# Fitting a helical minibinder to a DUF86 domain-containing protein

The site on this DUF86 domain-containing protein from Thermocrinis posed a problem of mixed chemistry. Its mostly helical surface set isoleucines and a valine among acids and histidines, so a binder had to cover hydrocarbon without stranding polar groups away from water.

Target sequence: MSKKRKDWRLYLLDMLECIKRIENYVEGLSYEQFLMDDKTKDAVVRNIEIIGEAARNIPKEIQTRYSHIPWAEIISTRHVIAHDYFDLDYEIIWSIIVQDIPVLKRELELILKEINNQPSFDL

The starting binder, 66 residues long: EISAAAANSPFAPLILEMYEYYRPRYLRRQREGGGDEEEELEDAIYLELREVAEAIQAARARQAQQ

Initially, the binder's second helix lay along the target's Ile74, Val80, Ile92 and Ile96, while its third met the stretch from Ala72 to His83. Each trial mutated the working design, meaning the best binder so far, and was compared with it. All structures and verdicts here came from computation, with no affinity measured.

## Trial 1

With histidine in place of Ala5, lysine in place of Ala6 and arginine in place of Ile15, the predicted verdict was severe impairment. The variant could not be placed reliably. Ala5 had grazed the target's His68, Ala6 had rested on its Pro70, and Ile15 had met its Glu73 and Ser76. Larger polar groups may have crowded these contacts, but no single mutation could be blamed.

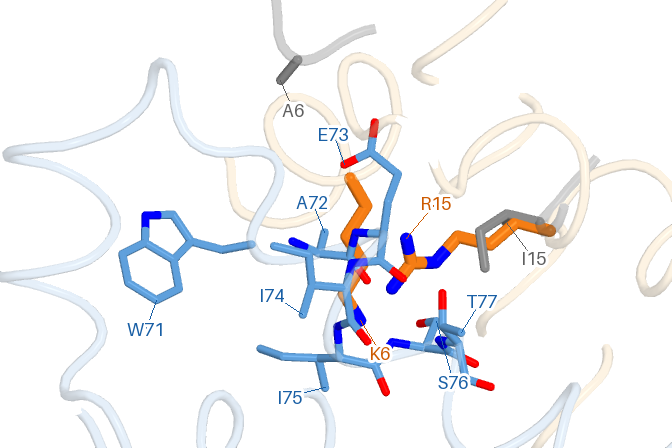
Binder Arg15 and Lys6, overlaid on the earlier pose near target Glu73 and Ser76, with old side chains gray, new ones orange and target residues blue. These views use one predicted model apiece and draw its polar contacts as dashes; the discussion ignores those that don't recur across predictions.

## Trial 2

The variant with glutamate in place of Pro10, leucine in place of Phe11 and phenylalanine in place of Leu41 was a far weaker binder in the model. Its position became uncertain. Pro10 and Phe11 had both covered the target's Ile96 and Asp100, whereas Leu41 only brushed its His83. An acid beside Asp100 and the missing ring were both plausible causes.

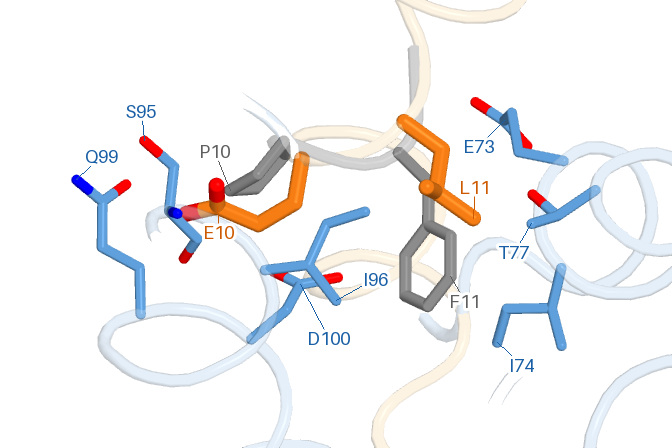
Binder Leu11 and Glu10, overlaid on the earlier pose near target Ile74, Ile96 and Asp100.

## Trial 3

Next came aspartate in place of Ile56, and predicted binding worsened sharply. Ile56 had leaned against the target's Glu73, and without it no dependable arrangement emerged. The mutation probably traded a nonpolar contact for repulsion between carboxylates.

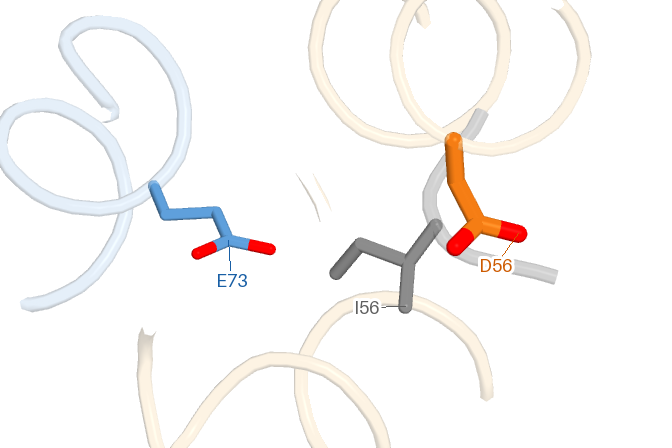
Aspartate in place of binder Ile56, with target Glu73.

## Trial 4

When glutamate was introduced in place of Met18, the computed verdict was improvement. Methionine had touched the target's His79 and Val80. Glutamate kept only the Val80 contact and brought its charge near the target's Asp84, so the contacts did not explain the gain. Glu18 entered the working design.

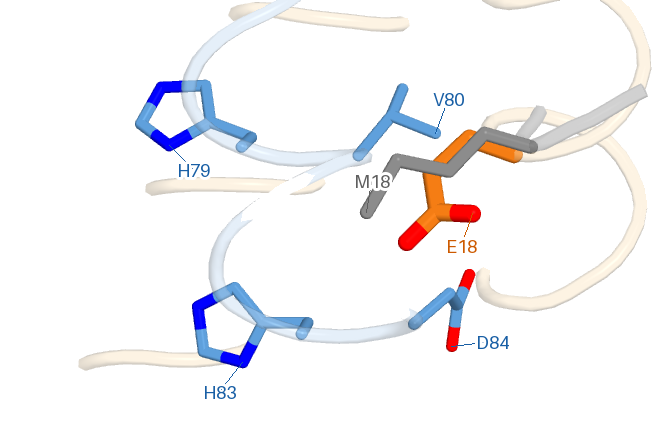
Glutamate in place of binder Met18, with target His79, Val80, His83 and Asp84.

## Trial 5

Tyrosine in place of Ile2 made a much weaker predicted binder. Isoleucine, in the binder's opening loop, had scarcely reached the target's Glu73; tyrosine lay against it and formed a hydrogen bond. That apparently useful contact left the decline unexplained, and Ile2 stayed.

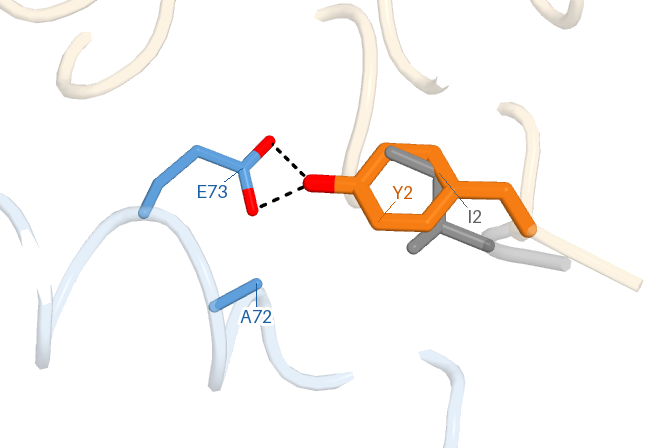
Tyrosine in place of binder Ile2, with target Ala72 and Glu73.

## Trial 6

This trial combined valine in place of Phe11, asparagine in place of Ile15 and histidine in place of Ile45, and modelled binding fell steeply. No trustworthy complex resulted. The original residues had together spanned the site, from the target's Ile96 through Ser76 to His83. Losing so much hydrophobic surface was a likely cause, although the individual costs were unknown.

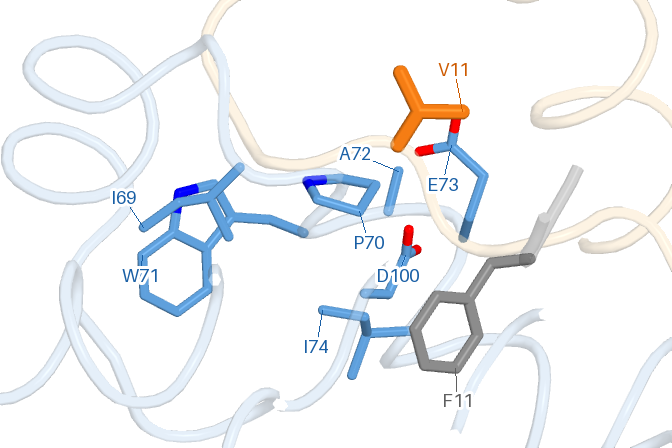
Binder Val11, overlaid on the earlier pose near target Pro70, Glu73, Ile74 and Asp100.

## Trial 7

With phenylalanine in place of Glu48, leucine in place of Val52 and phenylalanine in place of Ile56, the forecast was heavy impairment. The docking became unreliable. Binder Glu48 had hydrogen-bonded to the target's Ser76 and His79 and formed a salt bridge with its Arg78, none of which phenylalanine could reproduce. The other mutations added bulk near the target's Glu73, perhaps too much.

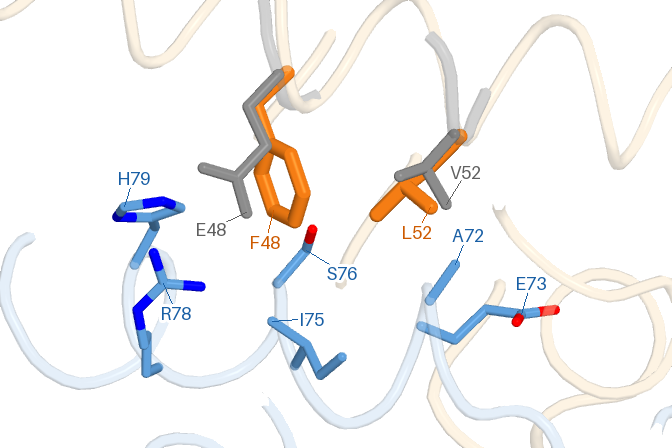
Binder Phe48 and Leu52, overlaid on the earlier pose near target Ala72, Ser76, Arg78 and His79.

## Trial 8

The variant carrying arginine in place of Val52 was expected to bind far more weakly. Valine had sat against the target's Ala72 and Glu73, while the mutant found no convincing placement. Despite the nearby acid, this spot seemed to need a compact side chain more than an opposite charge.

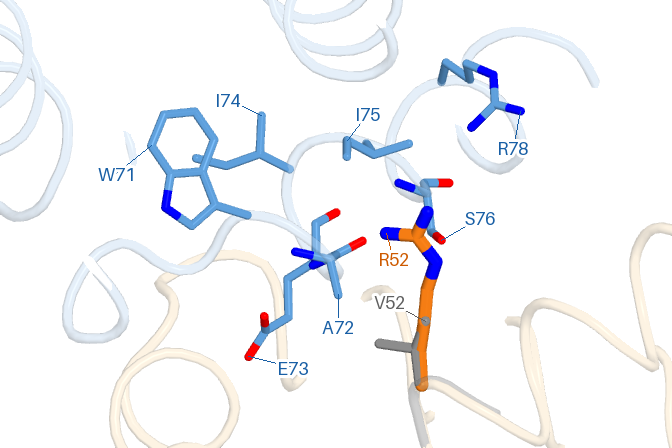
Binder Arg52, overlaid on the earlier pose near target Ala72, Glu73 and Ser76.

## Trial 9

Here the mutation was asparagine in place of Pro10, and predicted binding improved. Asparagine preserved proline's contacts with the target's Ser95, Ile96 and Asp100, and added hydrogen bonds to Gln99 and Asp100, including one through the backbone. Proline had no NH to donate, which suggested why asparagine suited this polar edge. Although binder Ser9 lost its bond to Asp100 and Phe11 left the target's Thr77, Asn10 was carried forward.

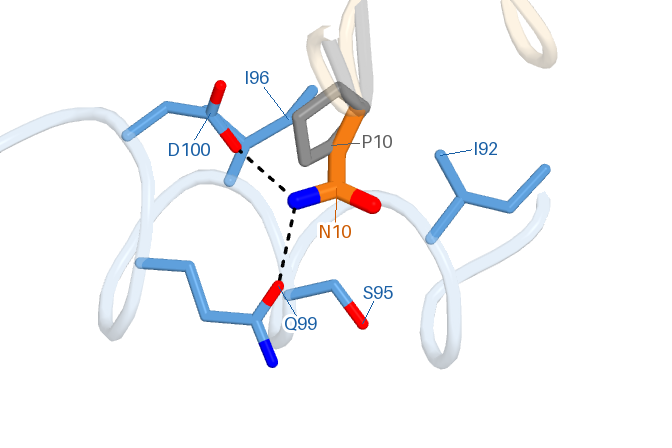
Asparagine in place of binder Pro10, with target Ser95, Ile96, Gln99 and Asp100.

## Trial 10

Putting isoleucine in place of Ala7 brought a predicted verdict of marked impairment. Alanine had skimmed the target's Glu73, but isoleucine made no lasting contact. Binder Ile15 also left Glu73, and binder Glu48 lost the target's Ser76 and Arg78. The branched side chain may have disturbed the short first helix and acted indirectly.

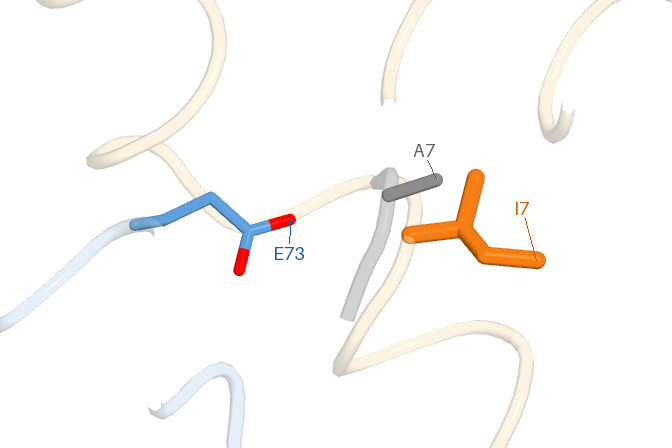
Isoleucine in place of binder Ala7, with target Glu73.

## Trial 11

Leucine in place of Phe11, now alone, gave a far weaker binder by prediction. Leucine still touched the target's Glu73, Ile74 and Ile96 and reached Thr77, but lost Asp100. Binder Ser3 and Ser9 also let go of the target's Ser67 and Pro70, and new contacts with its His83 did not compensate. The broad ring apparently seated this end of the binder better.

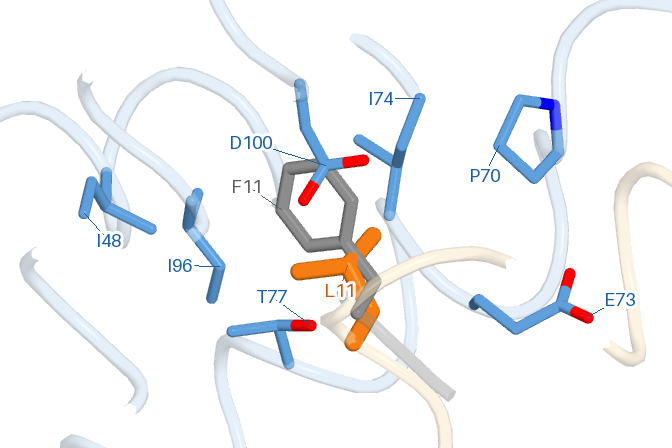
Leucine in place of binder Phe11, with target Glu73, Ile74, Thr77, Ile96 and Asp100.

## Trial 12

The mutations here were leucine in place of Ile2, valine in place of Leu14 and phenylalanine in place of Leu49, and computed binding worsened greatly. Leu2 settled against the target's Glu73, Val14 retained its Val80 and Ile92, and Phe49 still only grazed its Ser76. Binder Ile45 and Glu48 lost contacts elsewhere. Valine may have filled the hydrophobic patch less fully, but the cause was not isolated.

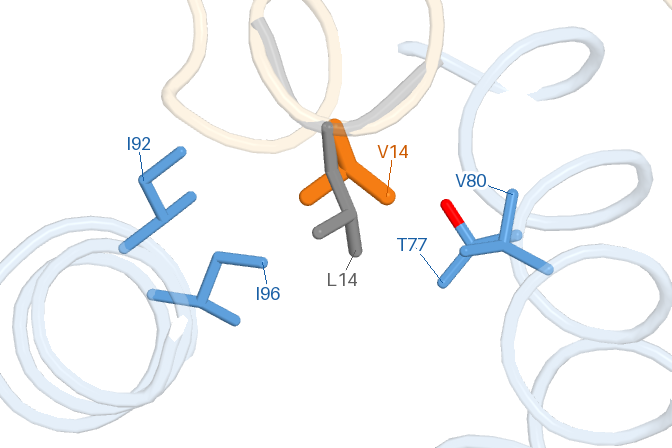
Valine in place of binder Leu14, with target Thr77, Val80, Ile92 and Ile96.

## Trial 13

With threonine in place of Ser9, the modelled verdict was essentially no change. Both small hydroxyl residues rested on the target's Pro70, and the loop seemed to tolerate the extra methyl. Binder Ile2 and Leu14 gained contacts without evident benefit, so the working design kept serine.

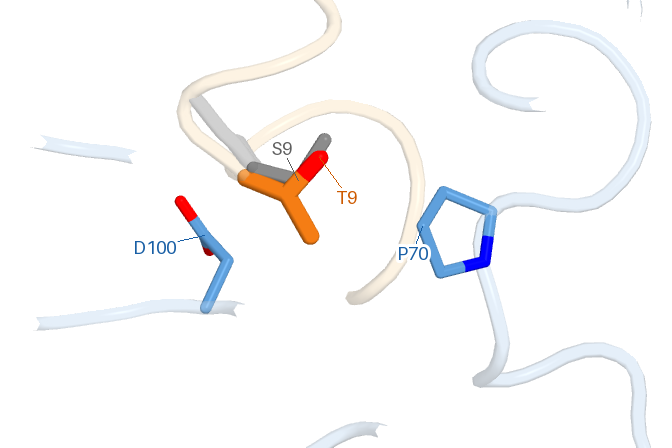
Threonine in place of binder Ser9, with target Pro70 and Asp100.

## Trial 14

The variant with serine in place of Ala44 was predicted to be about equally effective. Neither residue, on the third helix, consistently touched the target, which probably explained the indifference. Binder Glu48 lost some contact with the target's His79, and the mutation was not adopted.

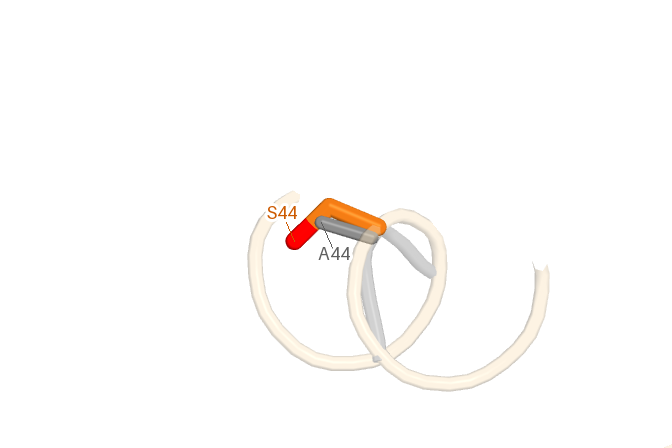
Serine in place of binder Ala44, with no target residue close enough to draw.

## Trial 15

This trial joined threonine in place of Ser9, lysine in place of Pro13 and serine in place of Ala44, and predicted binding improved. Thr9 stayed on the target's Pro70, Lys13 inherited proline's contact with its Ile92, and Ser44 remained clear. Binder Phe11 gained a backbone hydrogen bond to the target's Asp100, while Ile2 and Ala12 met its Glu73.

Since the other mutations had been neutral separately, Lys13 was the likeliest contributor, perhaps by regularizing the helix, but it was never tested alone. Binder Ile45 lost the target's His79, and binder Glu48 again lost Ser76 and Arg78, so those contacts appeared dispensable. All three mutations were kept.

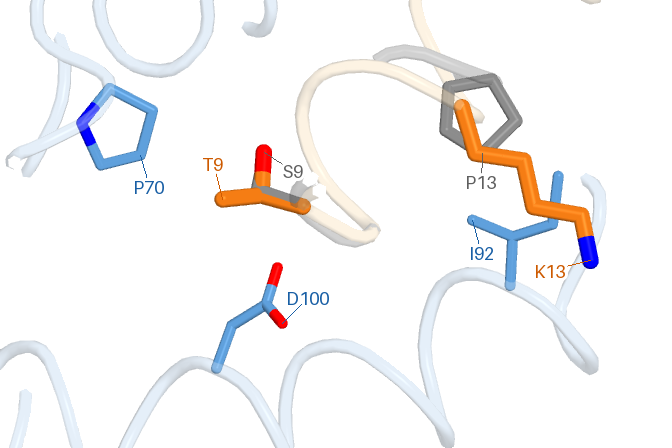
Binder Thr9 and Lys13 in place of serine and proline, with target Pro70, Ile92 and Asp100.

## Trial 16

With leucine in place of Phe11, glutamate in place of Ala12 and alanine in place of Ile45, the computed verdict was severe impairment. The binder shifted. Leu11 lost the target's Ile74 and Asp100, Glu12 put a like charge beside its Glu73, and Ala45 touched its His79 instead of His83. Leucine had already been costly alone, but the other mutations could have contributed.

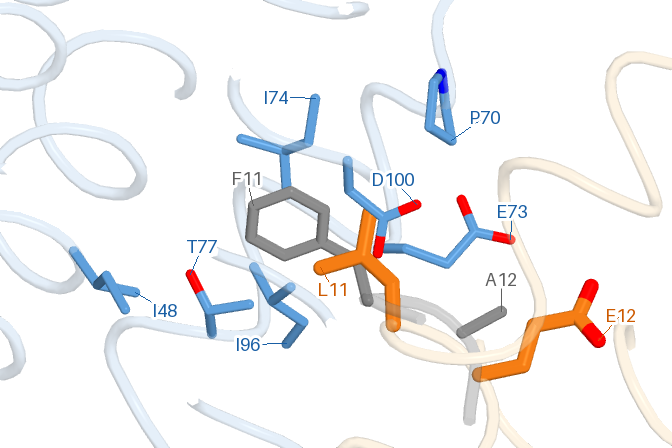
Binder Leu11 and Glu12 in place of phenylalanine and alanine, with target Glu73, Ile74, Ile96 and Asp100.

## What the target wanted

The best design came from trial 15 and carried Thr9, Asn10, Lys13, Glu18 and Ser44. It was predicted to bind far better than the start, with a confidently modelled interface.

Its sequence: EISAAAANTNFAKLILEEYEYYRPRYLRRQREGGGDEEEELEDSIYLELREVAEAIQAARARQAQQ

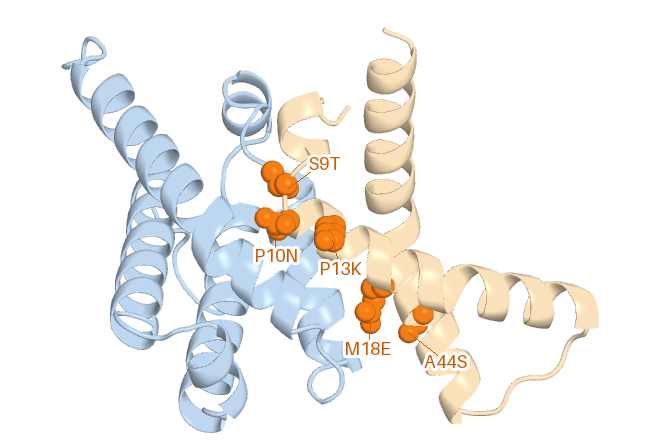
The final complex, with the target pale blue, the binder pale orange and side chains differing from the start as orange spheres.

The predictions favored phenylalanine at binder position 11, against the target's Ile74 and Ile96, and a hydrogen-bond donor at position 10, facing its Gln99 and Asp100. They also favored aliphatic Val52 and Ile56 opposite the target's Ala72 and Glu73, and glutamate over methionine at position 18. Support was less direct for binder Lys13, for hydrophobic Leu14, Ile15 and Ile45, and for Glu48 bonding to the target's His79 and His83.

The models argued against shrinking binder Phe11, enlarging Ala7, placing tyrosine at position 2, or putting arginine at 52 or aspartate at 56. Around the target's Glu73, they generally preferred modest nonpolar side chains, even over an added hydrogen bond or an opposite charge.